Substitutions in a nanobody against a Thermotogota HMA domain

The target was an HMA domain-containing protein from a Thermotogota bacterium, possibly a single domain of it: MMNRLHILQFSQQLEESQAREIESLLEKLEGVIQAGVDADAGTLEVEYDDAVVSKFQIADFLKSHGYSVRV

The starting binder was a 119-residue nanobody: QVQLVESGGGLVQAGGSLRLSCAASGITSGDYPMGWYRQAPGKERELVAGIGTSDTNAYYADSVKGRFTISRDNAKNTVYLQMNSLKPEDTAVYYCAADVNDDSNLDYWGQGTQVTVSS

Here is the predicted structure of the unmutated complex.
Amino acid sequence: MMNRLHILQFSQQLEESQAREIESLLEKLEGVIQAGVDADAGTLEVEYDDAVVSKFQIADFLKSHGYSVRV
Amino acid sequence: QVQLVESGGGLVQAGGSLRLSCAASGITSGDYPMGWYRQAPGKERELVAGIGTSDTNAYYADSVKGRFTISRDNAKNTVYLQMNSLKPEDTAVYYCAADVNDDSNLDYWGQGTQVTVSS
Repeated sequence: MMNRLHILQFSQQLEESQAREIESLLEKLEGVIQAGVDADAGTLEVEYDDAVVSKFQIADFLKSHGYSVRV
Repeated sequence: QVQLVESGGGLVQAGGSLRLSCAASGITSGDYPMGWYRQAPGKERELVAGIGTSDTNAYYADSVKGRFTISRDNAKNTVYLQMNSLKPEDTAVYYCAADVNDDSNLDYWGQGTQVTVSS
């Protein structure tokens, strides 16, 4: 188990409803342990098992749903 | 002190291959996400390939899928980028980067290695 906690910056402004959607999507992604989005700060705090999913794959997953984070 | 040193760049004809190496010191590269980035003249730096701490969690930009392979040799503390079927569009300075700090996306960068693909 390779738990990693990262804070990633969104490249776009988020509404509160989008923040809640992003959290829900990520919590269903294999390897993600927990996710919190601060819409005002534009940040994602994500804890994940880096042996299962990488931050690059998390970013790619979000991009497929219309959300961009810097990696 | 952490240091990343890229090597393996050079001049190659289109259709050719190169293997880039990123030798790490001051960290165990297998403990951190590592990425290969490139920057062509007049363009922004872009992610080419990334690898987490497992061989099965690699990512590739669409422009290089099927042609480039990122890999890691933990015994040598080195990350590689195998580049096949090179195109003139792949011409750039290639950088290795490591994501060591939880508060940032990428903490340490190499000095870069030039790849030039002639038509």

The site spanned the target's strand residues Arg4 to Ile7 and Tyr48, a loop from Asp50 to Ser54, a helix running on from Lys55, and the terminal Val71. Initially, the binder's CDR1 lay against target Arg4, CDR2 followed the loop, and CDR3 reached target His6 and Lys55. Numbering is sequential along each chain and follows no antibody scheme.

All structures and outcomes were computed predictions, with no affinity measurements behind them. Each candidate made two substitutions in the current lead, the best binder up to that point.

The first candidate changed Gly52 to Thr in CDR2 and Leu106 to Ile in CDR3. The glycine had grazed target Asp50 and Ser54, and the leucine target Lys55. Predicted binding was much stronger, and this became the current lead. The binder shifted, with Thr52 hydrogen-bonding to the backbone of target Ala51 and resting against target Ala51, Val52 and Val53. CDR1 contacts rearranged, and two hydrogen bonds to target Asp50 were lost. Ile106 made no lasting contact, so threonine filling space beside the loop seemed the likelier cause, though it was not tested alone.

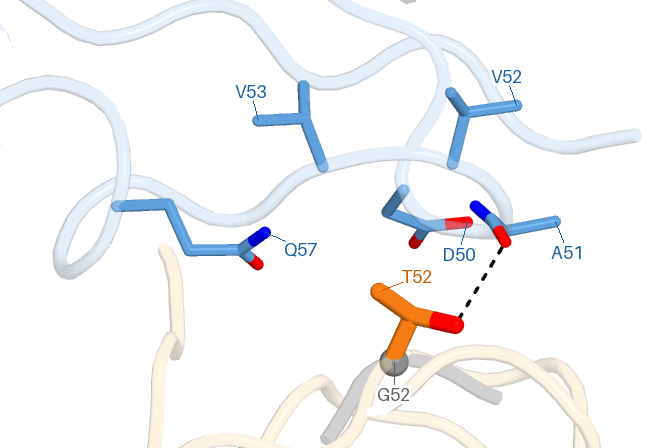
Gly52 to Thr beside target Asp50 to Val53, with the old binder laid onto the new pose, the old residue gray, the new orange and target residues blue. Here and below, any dashes link polar atoms that lie close in one sampled model; the text goes by what most predictions agree on, which may be fewer bonds.

Next came Tyr59 to Asp and Ala97 to Ile. The tyrosine had leaned on target Gln57 and hydrogen-bonded to target Asp60, while the alanine touched target Phe56. The candidate was inferior by the score. Both new residues kept the packing, but the hydrogen bond disappeared, as did binder Ser54's contact with target Ala51. A carboxylate near target Asp60 may have been repelled.

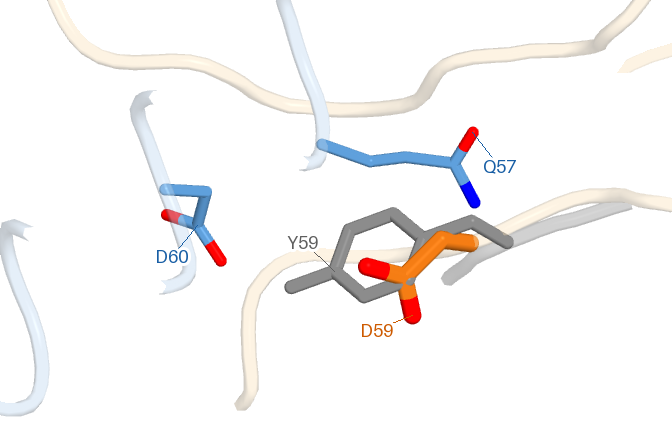
Tyr59 to Asp, with target Gln57 and Asp60.

Pro33 to Tyr in CDR1 was paired with Tyr59 to Leu. The proline had sat against target Arg4, Asp50 and Ser54, and Tyr59 against the target helix. The modelled interaction got much weaker, and the binder could not be placed reliably. An aromatic ring may have been too large for the proline's space, and leucine lacked the hydroxyl for bonding to target Asp60.

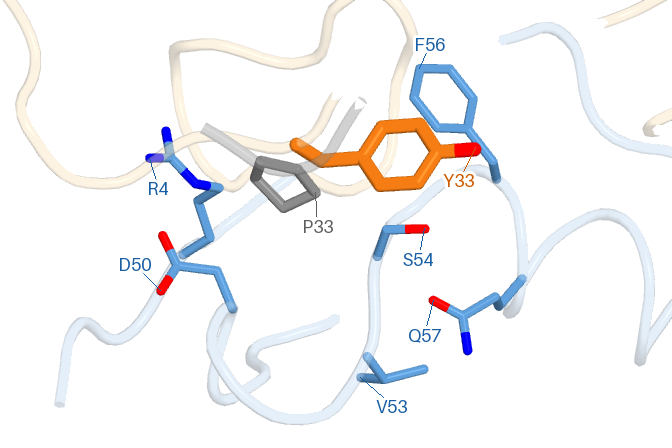
Pro33 to Tyr laid onto the earlier pose, near target Arg4, Asp50 and Ser54.

Another candidate combined Pro33 to Leu with Asp99 to Asn. The proline had bridged the target's strand and loop. Asp99, in CDR3, had hydrogen-bonded to target His6, Tyr48 and the Lys55 backbone while lying against Lys55 and Phe56. The pair was predicted to be very harmful, and no dependable pose emerged. Added bulk at 33 or the loss of a charged hydrogen-bond acceptor at 99 could each have been responsible.

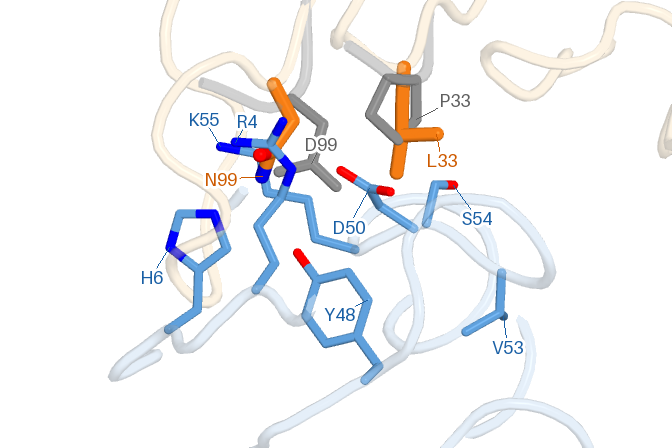
Asp99 to Asn and Pro33 to Leu on the earlier pose, with target Arg4, His6, Tyr48 and Lys55.

Thr52 to Asp was tried with Val100 to Gly. The threonine had fitted against target Ala51 to Val53, whereas the valine only brushed target Arg4, His6 and Lys55. Predicted binding was far weaker, leaving the binder's position uncertain. A charge probably suited that largely nonpolar stretch of loop poorly, and glycine may have loosened CDR3.

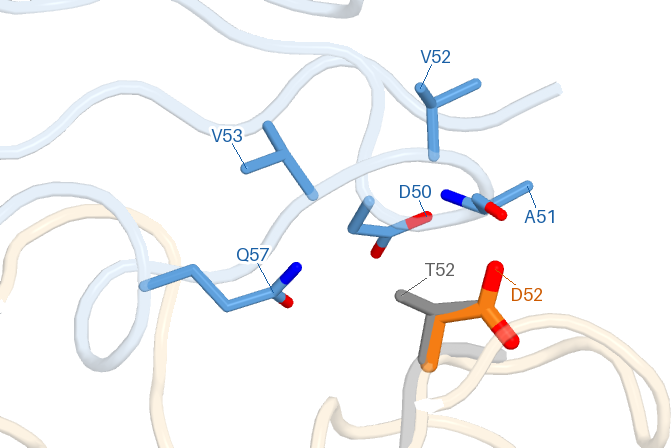
Thr52 to Asp on the earlier pose, beside target Asp50 to Val53.

The next substitutions were binder Ser54 to Asn and Asp99 to Asn. The serine had touched target Ala51, and the aspartate had linked target His6, Tyr48 and Lys55. This candidate was far inferior by the score and gave no trustworthy complex. Asn99 had now fared badly with two different partners, suggesting that a similarly sized amide could not replace the carboxylate.

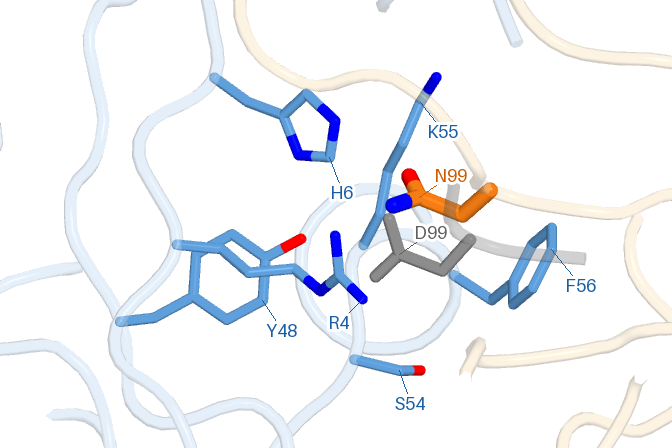
Asp99 to Asn among target His6, Tyr48, Lys55 and Phe56.

Tyr32 to Phe was combined with Thr53 to Glu. Tyr32 had rested on target Arg4. Thr53 had hydrogen-bonded to the side chain and backbone of target Asp50 and to the backbone of target Ala51. The modelled interaction weakened greatly, with no reliable placement. Glutamate removed a hydroxyl donor and brought like charges together, which seemed more disruptive than the change at 32, where the ring remained.

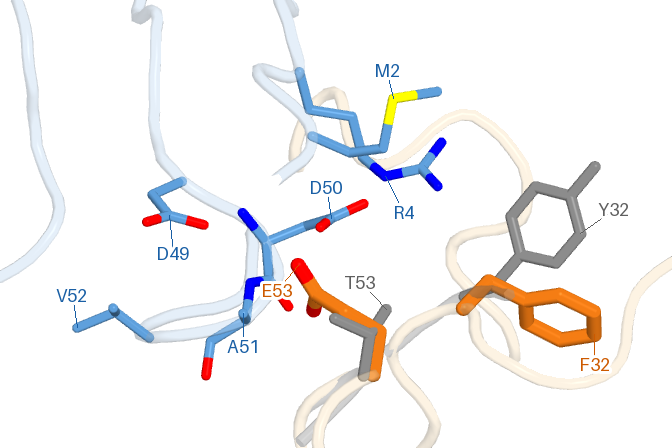
Thr53 to Glu and Tyr32 to Phe on the earlier pose, with target Arg4, Asp50 and Ala51.

Two serines followed, Thr52 to Ser and Asn101 to Ser. The threonine had held the target loop at Ala51 to Val53, and the asparagine had touched target His6. Together they were predicted to be very harmful, and the pose was unresolved. Serine kept threonine's hydroxyl but lacked its methyl group, hinting that packing mattered at 52, although the change at 101 could have contributed.

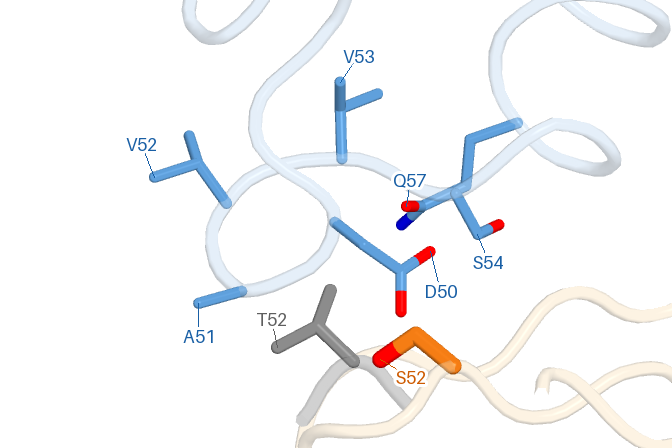
Thr52 to Ser beside target Asp50 to Ser54.

Pro33 to Leu returned, now with binder Ser54 to Arg. The proline had contacted target Arg4, Asp50 and Ser54, and the binder's serine target Ala51. Predicted binding was much weaker. No convincing arrangement was found, consistent with limited room at 33, though the long arginine may also have fitted poorly.

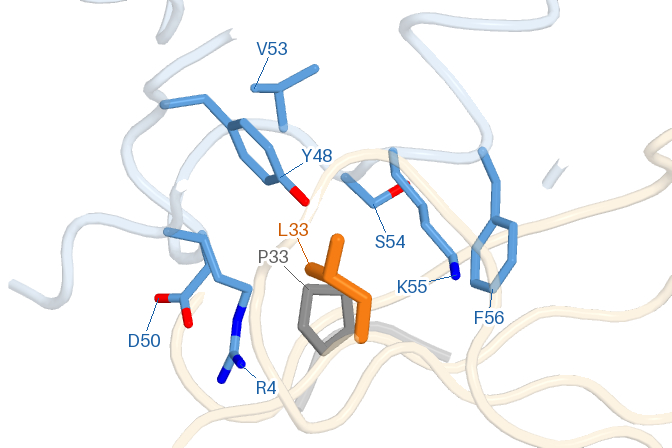
Pro33 to Leu on the earlier pose, with target Arg4, Asp50 and Ser54.

Within CDR3, Asp99 to Glu was joined by Asn101 to Pro. The aspartate had bonded to target His6, Tyr48 and Lys55, and the asparagine lay against that same histidine. By the score, the result was far inferior. Yet Glu99 kept the hydrogen bonds, and Pro101 met target Arg4. Binder Tyr37 gained contact with target Val71 and binder Asp107 formed a salt bridge with target Lys55, while the bridge from binder Glu44 to target Lys63 was lost. These contacts did not explain so large a drop; proline may have strained the loop.

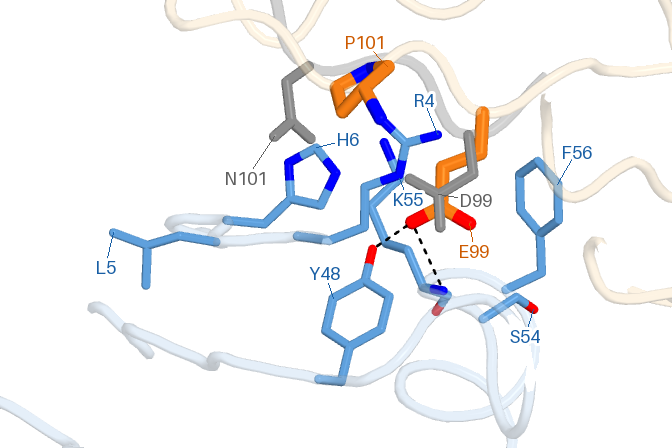
Asp99 to Glu and Asn101 to Pro, with target Arg4, His6, Tyr48 and Lys55.

Val100 to Gln and Asn101 to Arg came next. The valine had skimmed target Arg4, His6 and Lys55, and the asparagine had contacted target His6. The pair was predicted to be harmless but brought no gain, so the current lead stayed. Both new residues grazed target His6, and Gln100 also target Lys55. The longer side chains probably found room without finding a firm partner.

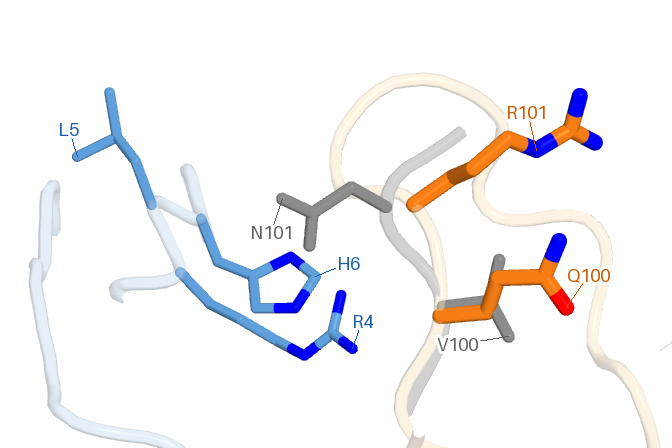
Asn101 to Arg and Val100 to Gln near target Arg4, Leu5 and His6.

Thr52 to Asn and Asp99 to Ser altered the contacts with target Ala51 to Val53 and with target His6, Tyr48 and Lys55, respectively. The modelled interaction became far weaker, and no pose could be trusted. Asparagine lacked threonine's compact branched shape, and serine was probably too short to replace the carboxylate's bonds.

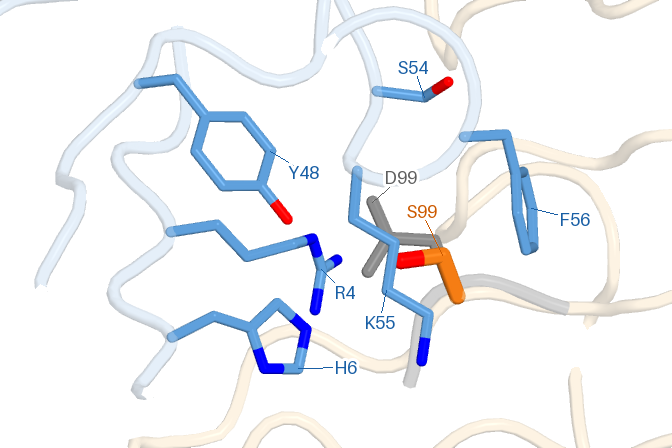
Asp99 to Ser on the earlier pose, among target His6, Tyr48 and Lys55.

Thr52 to Asn was then paired with Asp99 to Lys, again replacing the threonine on the target loop and the aspartate between the target's strands and helix. Predicted binding was much weaker, without a credible pose. Lysine put a positive charge near target Arg4 and Lys55, a plausible penalty on top of any from Asn52.

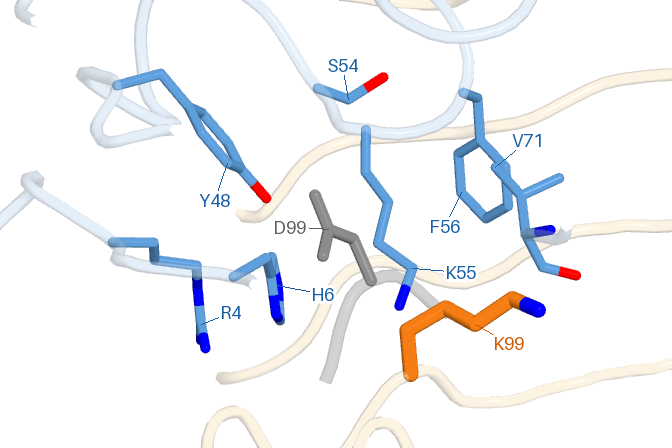
Asp99 to Lys, with target Arg4, His6, Tyr48 and Lys55.

A further candidate carried Thr52 to Glu and Ser104 to Gly. The threonine had bonded to the target Ala51 backbone, while the serine had no persistent partner. It was far inferior by the score, and its placement was uncertain. The glutamate side chain could not donate that bond and may have been repelled by target Asp50.

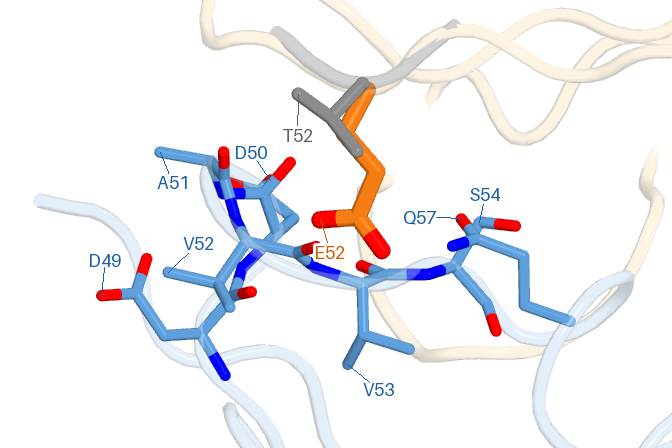
Thr52 to Glu on the earlier pose, beside target Asp49 to Ser54.

Val100 to Ala was tried with Asn105 to Asp. The valine had made only glancing contact with target Arg4, His6 and Lys55, and the asparagine had no stable contact. The pair was predicted to be helpful, and this candidate became the current lead. The Ala100 backbone hydrogen-bonded to target His6, while Asp105 formed a salt bridge with target Lys55 and touched target Val71. A smaller side chain may have let the backbone approach while the acid complemented the lysine, but their shares could not be separated.

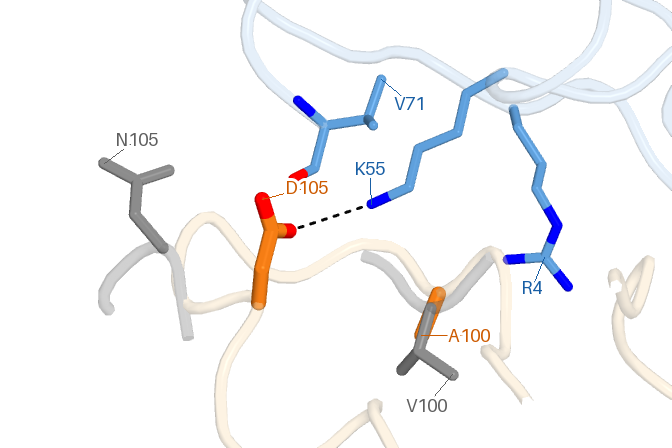
Val100 to Ala and Asn105 to Asp, with target Arg4, Lys55 and Val71.

On this lead, Asp99 to Glu was combined with Asp103 to Pro. Asp99 had retained its bonds to target His6, Tyr48 and Lys55, and Asp103 had just reached target Ile7. Predicted binding was essentially unchanged, and the substitutions were not kept. Glu99 traded the bond to target His6 for a salt bridge with target Arg4. Pro103 lay against target Leu5 and made backbone hydrogen bonds with target His6 and Ile7. Other contacts formed too, but binder Tyr32 left target Arg4 and binder Trp109 left target Val71, so gains and losses may have cancelled.

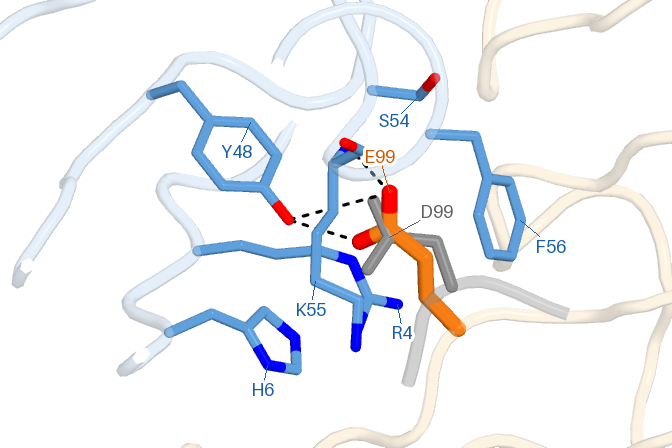
Asp99 to Glu among target Arg4, His6, Tyr48 and Lys55.

Ala97 to Phe was paired with Asp105 to Leu. The alanine had touched target Phe56, and the aspartate target Lys55 and Val71. The modelled interaction got much weaker. Phe97 still met target Phe56, but Leu105 held no lasting contact, and binder Trp109 lost target Val71. Removing the salt bridge was a likely cost, and the extra bulk at 97 found no new partner.

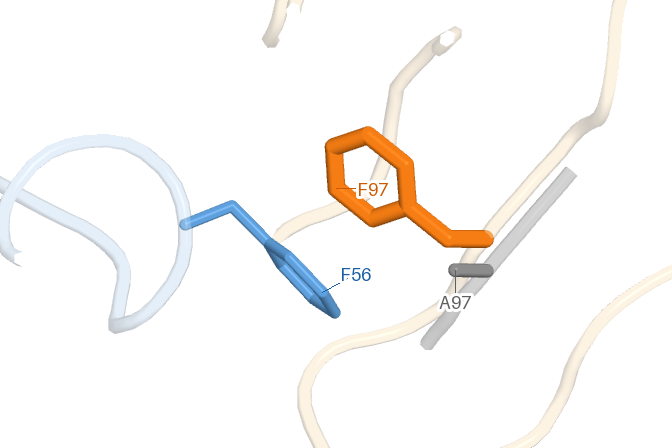
Ala97 to Phe beside target Phe56.

Pro33 to Ala came with Ser104 to Leu. In this lead the proline had rested on target Asp50 and Ser54, and the binder's serine had no regular contact. The substitutions were predicted to be very harmful. Ala33 kept only target Ser54, and Leu104 found no partner. The loss of proline's packing or rigidity was a plausible cause, though an exposed leucine could also have mattered.

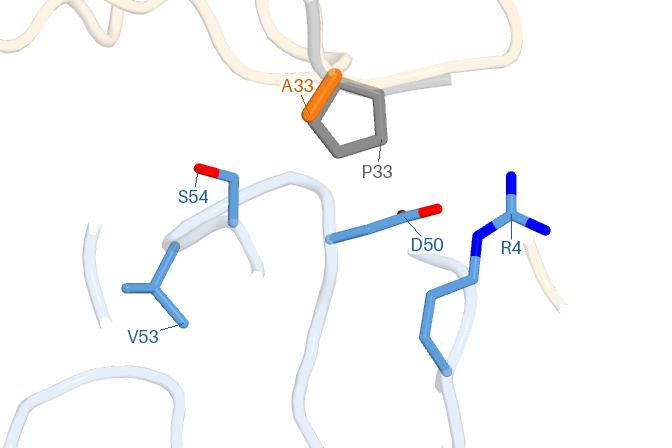
Pro33 to Ala, with target Arg4, Asp50, Val53 and Ser54.

The best design overall carried Gly52 to Thr, Val100 to Ala, Asn105 to Asp and Leu106 to Ile. It was far superior to the start by the score, with a moderately confident predicted interface. Its sequence was: QVQLVESGGGLVQAGGSLRLSCAASGITSGDYPMGWYRQAPGKERELVAGITTSDTNAYYADSVKGRFTISRDNAKNTVYLQMNSLKPEDTAVYYCAADANDDSDIDYWGQGTQVTVSS

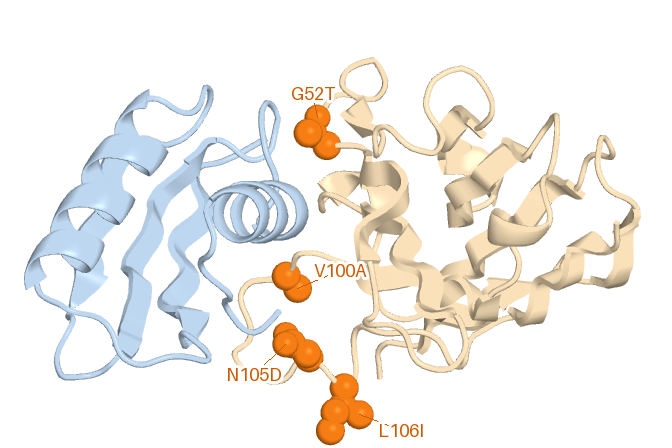
The final complex, with the target pale blue, the binder pale orange and the side chains that differ from the start as orange spheres.

Against the target's Asp50 to Ser54 loop, the predictions favored compact binder residues: proline at 33 and threonines at 52 and 53, the latter two combining packing with hydrogen bonds. They favored an acid at binder position 99, between target His6, Tyr48 and Lys55, with glutamate tolerated in only one of two pairings. Alanine at 100 together with aspartate at 105, facing target Lys55, improved predicted binding further. Along the target helix, they favored keeping binder Tyr59 to bond with target Asp60 and a small residue at 97 beside target Phe56.

Because every substitution came with a partner, these preferences remained inferences. The predictions argued against new acids at binder positions 52, 53 and 59 near the target's aspartates, against neutral or positive residues at 99, and against replacing Pro33 or Thr52, even with something of similar size. Both gains came from changing residues that had scarcely engaged the target, while the well-connected ones were retained.